Side-chain swaps in a minibinder against a putative formaldehyde-activating enzyme

Target, a putative glutathione-dependent formaldehyde-activating enzyme from Alphaproteobacteria: METAFTGSCLCGNVQLKSKVMPQITAHCHCDDCRKSSGTGHCTHAALPKEAVEVTGELTRYAKPVDSGNVVTRCFCPTCGSAVYSLNSSMSELIFVRASTVDQPEIIEAQVTVYASRAPSWDEIDKTLPAFPEMPPQGAEKIIEEGASS

Starting binder, 94 residues: GEGEEEEEELEELLEEFEELLRELERLLRRARRYRRKGKLSAKQLRAMEVTERMFAYFQAFAGKSFGIEYRLEKLRKIVELFERFLERVEEANQ

Modelled complex:
């Protein structure tokens, strides 16, 4: 089976392989990403869940957000490296932390979200499209609800 | 070869994206008339607001190839759902 890229935590206990290149890679400056990354943002590479195999022991931290979605952040319990996140509103996707990718040059960020929350010491790449907040999650459900009765 | 086929497929996806974006804009123009006339419920106003924000998001990346298959699938779904939404609005105001 062909591997497009690999990733690992700092200590090597957690390993990841992907069959495909990322669909979309984004910088996120939300407060949760700032607090879970060790800098002012995370960089997430979005991939289909079924394309990514993860091995090794992970700790999971699930946190609900205001919209009712749950974001689960997965990290190595030995070295603390954040490895990926899951979002219940996008259940088909896995969000691999770009920092774990063993071939870092494959990462090309395309967008910044929650740009309005970036601290002054974590400069935003002005060559990328930036959204002050996130595009609305759950849009499909909200539109469907508007059409019912 | 393979490179030519991939480039032709990309061009087709980009063209479909643009066409759907124009369609979403047309649907939004029709829906805005009802909003201006005060004919939308609170749920319908929320659906419009969300759709306007999704339109701005899609428009910001018009012509970009990254994640085009994923973005196109999302745009197709939004257009489909908003078209049904607008049909319901129009039926209720006949």
């Amino acid at each position: 089976m062909e591997t497009a890229f690999t990733g690992s935590c700092l200590c090597g206990n957690v390993q990841l392989k992907s069959k495909v290149m990322p669909q979309i890679t984004a910088h996120c400056h939300c407060d949760d990403c700032r607090k879970s990354s060790g800098t002012g943002h995370c960089t997430h590479a979005a991939l289909p869940k079924e394309a990514v195999e993860v091995t090794g022991e992970l700790t999971r931290y699930a946190k609900p957000v205001d919209s009712g979605n749950v974001v689960t952040r997965c990290f190595c319990p030995t070295c603390g490296s954040a490895v990926y996140s899951l979002n219940s509103s996008m259940s088909e996707l896995i969000f691999v932390r770009a920092s774990t990718v063993d071939q870092p040059e494959i990462i090309e960020a395309q967008v910044t979200v929650y740009a309005s929350r970036a601290p002054s010491w974590d400069e935003i790449d002005k060559t990328l499209p930036a959204f002050p907040e996130m595009p609305p999650q759950g849009a499909e459900k909200i539109i469907e609800e508007g059409a019912s009765s | 070869g393979e490179g030519e086929e991939e480039e032709e497929e990309l061009e087709e996806l980009l063209e479909e994206f643009e066409e759907l974006l124009r369609e979403l804009e047309r649907l939004l123009r029709r829906a805005r008339r009802y909003r201006r006339k005060g004919k939308l419920s609170a749920k319908q106003l929320r659906a419009m607001e969300v759709t306007e924000r999704m339109f701005a998001y899609f428009q910001a990346f018009a012509g970009k190839s990254f994640g085009i298959e994923y973005r196109l699938e999302k745009l197709r779904k939004i257009v489909e759902l908003f078209e049904r939404f607008l049909e319901r609005v129009e039926e209720a105001n006949q």

The binder's second helix lay across target V111 and the loop from P129 to P136. Its second and third helices both met the target helix spanning A139 to A147, and the loop between them sat beside target Q23 and I24. All structures and outcomes here were predicted rather than measured, and real binding may differ.

The first step was R71H/L81H, both in binder helix 3, where R71 had touched target I24 and L81 had rested on target E140, I143 and E144. Predicted stability was about the same, so the starting design remained the baseline. Both histidines kept those partners and H81 added a hydrogen bond to E144, but binder G67 lost its backbone bond to target Q23. Gains and losses may have cancelled.

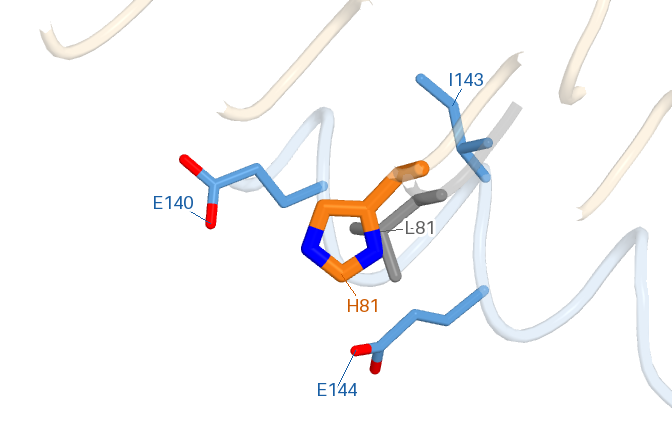
L81H beside target E140, I143 and E144, with the old side chain in gray, the new one in orange and target residues in blue. Throughout, dashed lines are the polar contacts of just the one model drawn; only those that persist from model to model count as bonds in the text.

Next came F61Y/R88H. F61, in binder helix 2, had contacted target V111, P129 and F131, and R88, in helix 3, had touched target A147. The pair was predicted to destabilize the complex and was dropped. The variant could not be placed reliably. A hydroxyl may be unwelcome among nonpolar neighbors, though either swap could have been responsible.

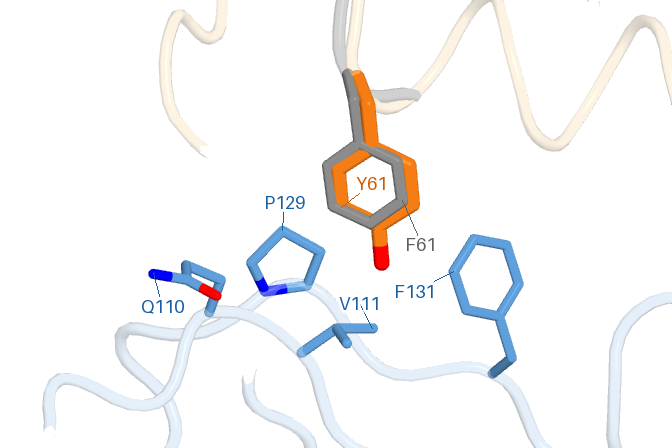
F61Y, laid onto the earlier design's pose, with target Q110, V111, P129 and F131.

Y57W/F61L changed neighboring turns of helix 2. Binder Y57 had lain against target F131 and P135, with F61 on the adjacent V111 patch. This step was predicted to stabilize the complex and became the baseline. W57 kept the tyrosine's partners and also reached target V113 and M134, while L61 held P129 and F131 but lost V111. The larger ring probably covered more nonpolar surface, although this step did not separate the swaps.

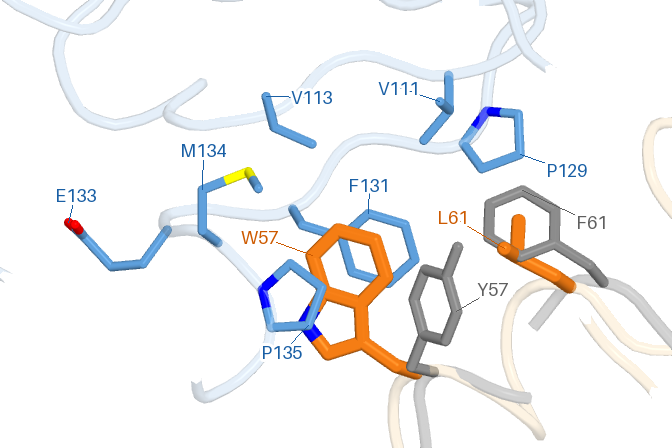
Y57W/F61L with target V111, V113, P129, F131, E133, M134 and P135.

In helix 3, K74F/I78M replaced a lysine that formed a salt bridge with target E140 and an isoleucine that touched target I143. Strong destabilization was predicted, and neither swap was kept. No trustworthy pose emerged, so the loss of the charge pair and a poorer fit at I143 remained only possible explanations.

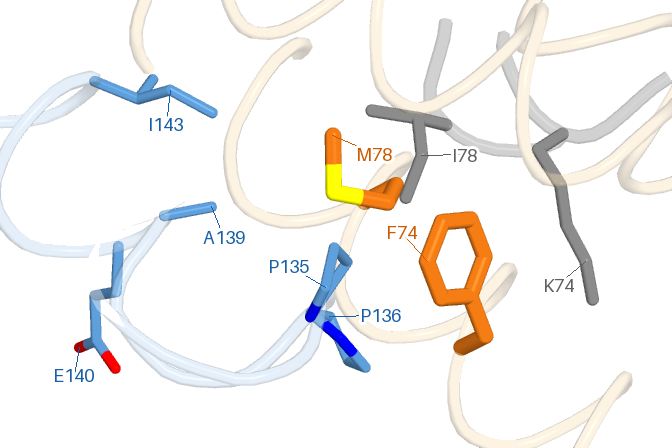
K74F/I78M with target P135, P136, A139, E140 and I143.

F66I altered the binder loop, where the phenylalanine had leaned on target I24 and Q110. It was predicted to destabilize the complex, and the baseline stood. I66 retained only Q110, and binder L61 lost target F131. A new salt bridge from binder R53 to target E133 apparently did not make up for the thinner packing.

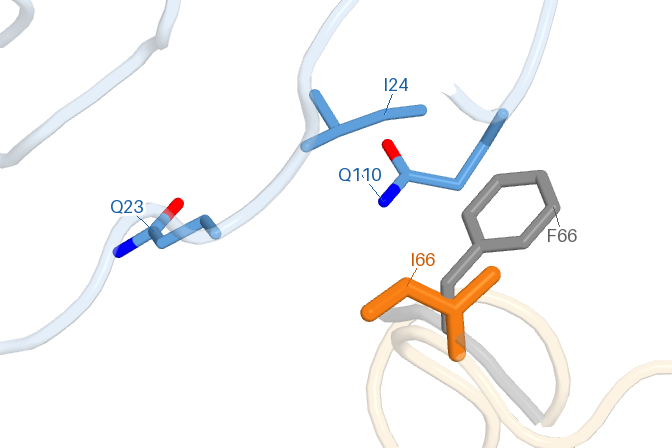
F66I with target Q23, I24 and Q110.

A60I/Y70E followed. A60, in helix 2, had touched target F131, while Y70, in helix 3, only grazed target Q23, I24, E92 and L93. The prediction showed little change in stability, and the pair was set aside. I60 spread over target I24, V111, P129 and F131, but E70 found no steady partner and binder L61 lost P129 and F131. The added packing may have been offset by these losses.

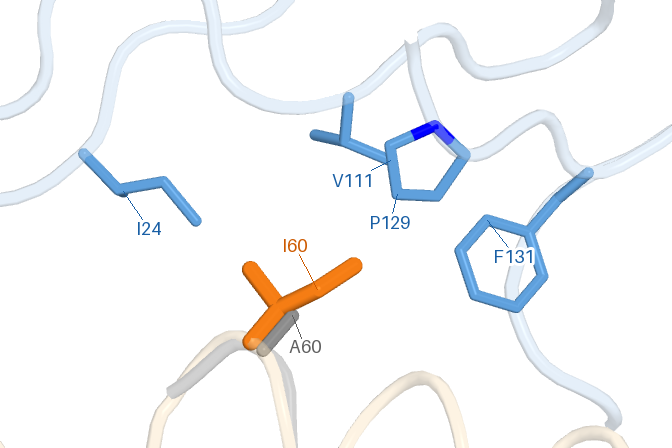
A60I, with the old binder laid onto the new pose, beside target I24, V111, P129 and F131.

K43A/K77R involved a helix 2 lysine that brushed target E145, G146 and S149, and a helix 3 lysine lying against target E140. It was predicted neither to stabilize nor to destabilize the complex, and was not carried forward. A43 stayed peripheral, while R77 kept E140 and gained a salt bridge to target E144. Surface charge pairs compete with water, which may explain the lack of benefit.

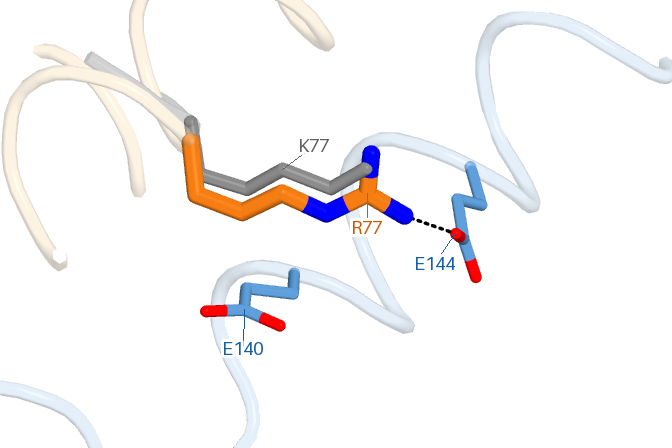
K77R with target E140 and E144.

K74W was then tried alone, replacing the binder's salt-bridge partner for target E140. The complex was predicted to be less stable, so K74 stayed. The tryptophan hydrogen-bonded to E140, and binder I78 gained contact with that glutamate as binder K77 lost it. In this setting, a neutral hydrogen bond was probably a poor substitute for the charge pair.

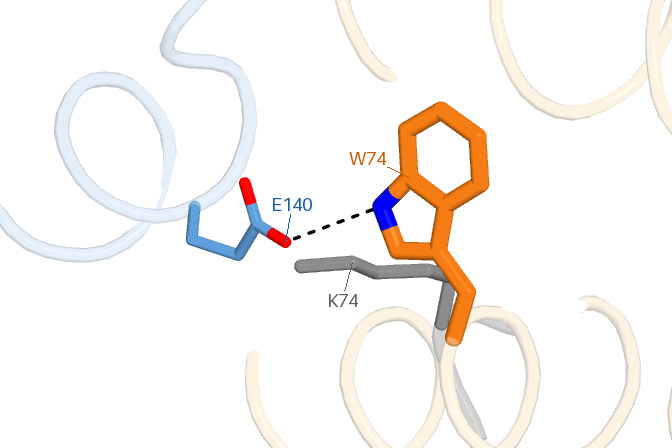
K74W with target E140.

F66L returned to the loop phenylalanine that sat on target I24 and Q110. The swap was predicted to stabilize the complex and joined the baseline. L66 left Q110 and settled among target Q23, I24, A46, L47, P48 and L93, while binder L61 and K64 also reached I24. Leucine and isoleucine are the same size, so their opposite outcomes suggested that reaching this patch mattered more than volume.

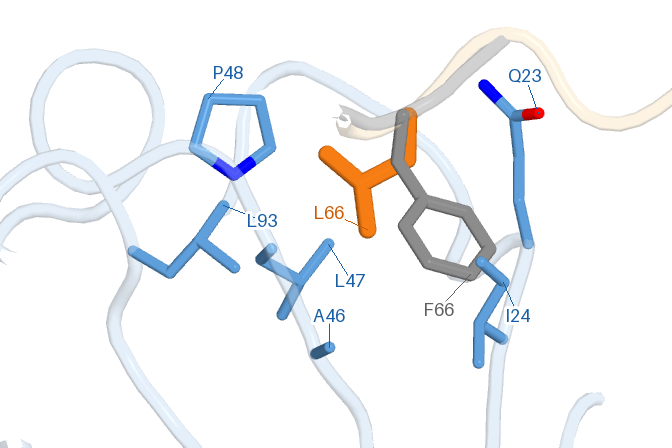
F66L, with the old binder laid onto the new pose, among target Q23, I24, A46, L47, P48 and L93.

Both swaps of Q44F/W57F lay in helix 2. Q44 had skimmed target G146, and W57 had covered target V111, V113, F131 and P135. Destabilization was predicted, and the pair was discarded. F44 made no lasting contact, and F57 kept F131 and P135 but lost the valines. The smaller ring was the likelier cause, though it was not tested alone.

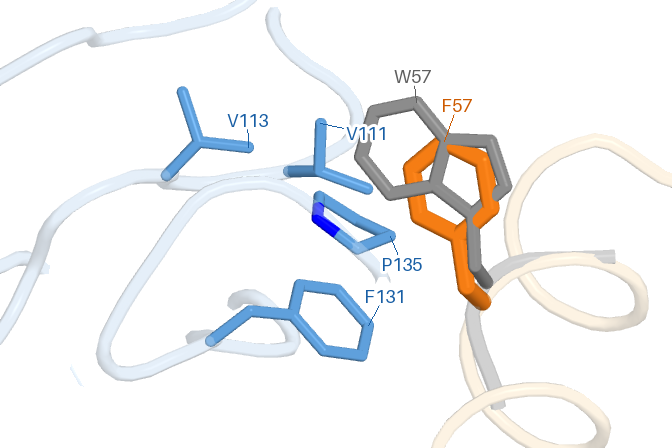
W57F with target V111, V113, F131 and P135.

The next step was A60I/L61F. By now binder A60 only lightly touched target Q110, V111 and P129, and L61 rested on target I24. Together the swaps were predicted to stabilize the complex, and both were kept. I60 engaged target V111, P129 and F131, the restored F61 stayed on I24, and binder W57 traded V111 for M134. Isoleucine plausibly filled space that alanine left open, but its earlier pairing had been neutral, so any benefit may depend on its neighbors.

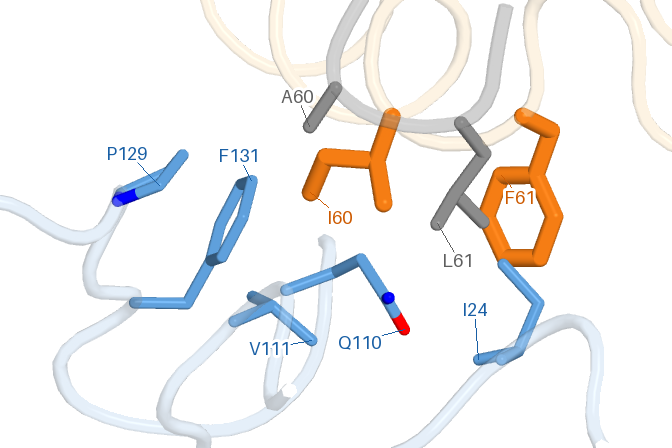
A60I/L61F with target I24, Q110, V111, P129 and F131.

L66V/K74W combined changes in the loop and helix 3. L66 had contacted target A46, L47, P48 and L93, with a backbone hydrogen bond to Q23, and K74 had paired with target E140. The prediction was a more stable complex, and this became the baseline. V66 kept the backbone bond and nestled against target Q23, I24, A46 and L47. W74 now lay on target P136, and binder Y70 reached target M90. Since K74W alone had been unfavorable earlier, either valine outweighed its cost or the altered surroundings gave the ring a better seat.

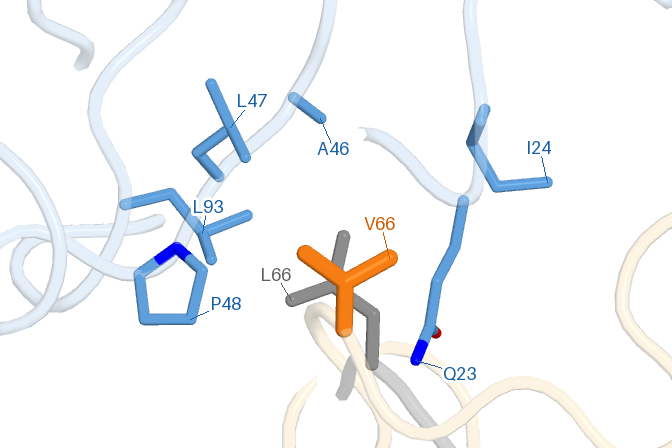
L66V with target Q23, I24, A46, L47, P48 and L93.

Q44I/F82W changed residues in helices 2 and 3 that had scarcely reached target G146 and I143, respectively. It was predicted to destabilize the complex greatly and was rejected. I44 closed onto G146 while W82 remained marginal. Elsewhere, binder V66, Y70 and L81 lost target L47, M90 and E140, respectively. The bulky tryptophan may have disturbed the binder's helix packing, but the contacts did not clearly explain so large an effect.

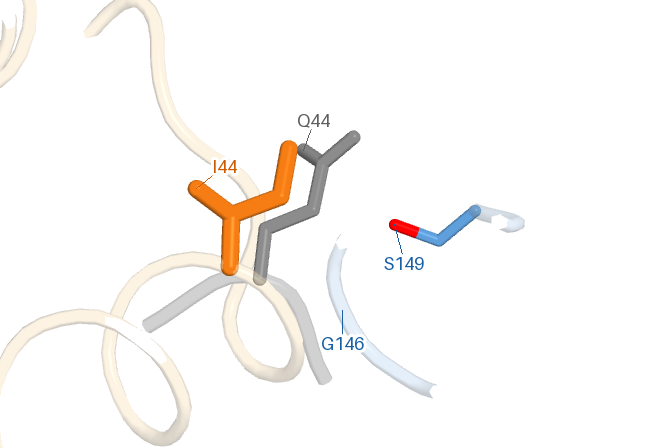
Q44I with target G146 and S149.

In F61Y/V66E, the phenylalanine had touched target I24 and the valine had occupied the patch of target Q23, I24, A46 and L47. A large destabilization was predicted, leaving the baseline unchanged. Y61 still met I24, but E66 lost the packing and the backbone bond, and binder W57 lost target V113 and M134. The cost of burying a carboxylate on a mostly nonpolar surface was a likely cause, with a possible contribution from the tyrosine.

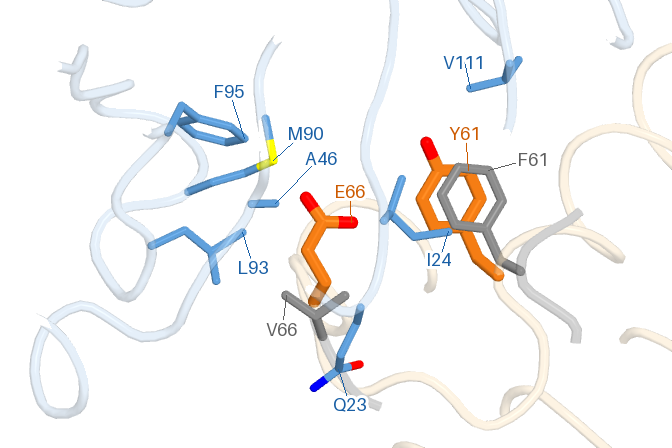
F61Y/V66E with target Q23, I24, A46, M90, L93, F95 and V111.

S65P replaced a loop serine that hydrogen-bonded to target Q23 through both backbone and side chain. The swap was predicted to destabilize the complex and was not kept. P65 touched Q23 without those bonds. Proline has neither a hydroxyl nor a backbone NH, which probably accounted for the loss.

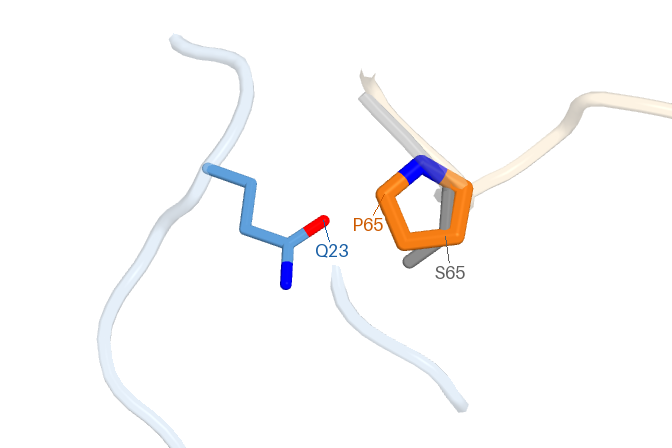
S65P with target Q23.

The best design was the baseline reached with L66V/K74W. It differed from the start by Y57W/A60I/F66V/K74W and was predicted to form a far more stable complex, with a confidently modelled interface.

Final binder: GEGEEEEEELEELLEEFEELLRELERLLRRARRYRRKGKLSAKQLRAMEVTERMFAWFQIFAGKSVGIEYRLEWLRKIVELFERFLERVEEANQ

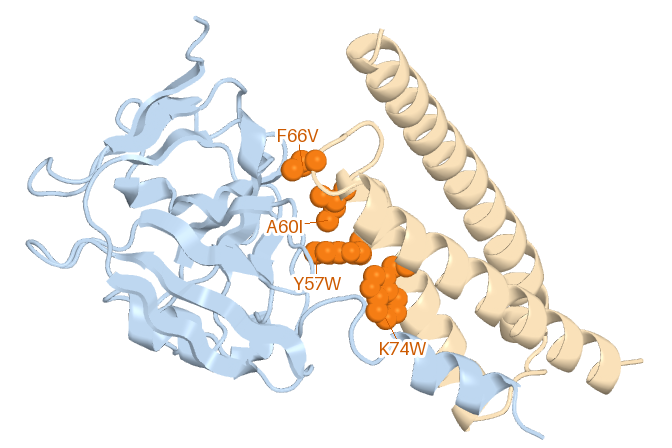
The final complex, with the target in pale blue, the binder in pale orange and side chains that differ from the start as orange spheres.

Overall, the predictions favored well-fitted nonpolar side chains. On binder helix 2, that meant a large aromatic at 57 spanning target V111, V113, F131, M134 and P135, alongside isoleucine at 60 near target P129 and phenylalanine at 61 on target I24. In the loop, they favored a hydrogen-bonding serine at 65 for target Q23, and an aliphatic residue at 66 able to reach target A46 and L47, as leucine and valine did. Tryptophan at 74 was favored only in the combination where it lay on target P136. Binder V50, M54, I78, L81 and F85 supplied nonpolar cover for the target helix, where added polar bonds to E144 brought no net gain. The predictions argued against proline at 65 and isoleucine at 66. On the weaker evidence of paired swaps, they also disfavored glutamate at 66, tyrosine at 61, a smaller ring at 57, and the combinations K74F/I78M and Q44I/F82W.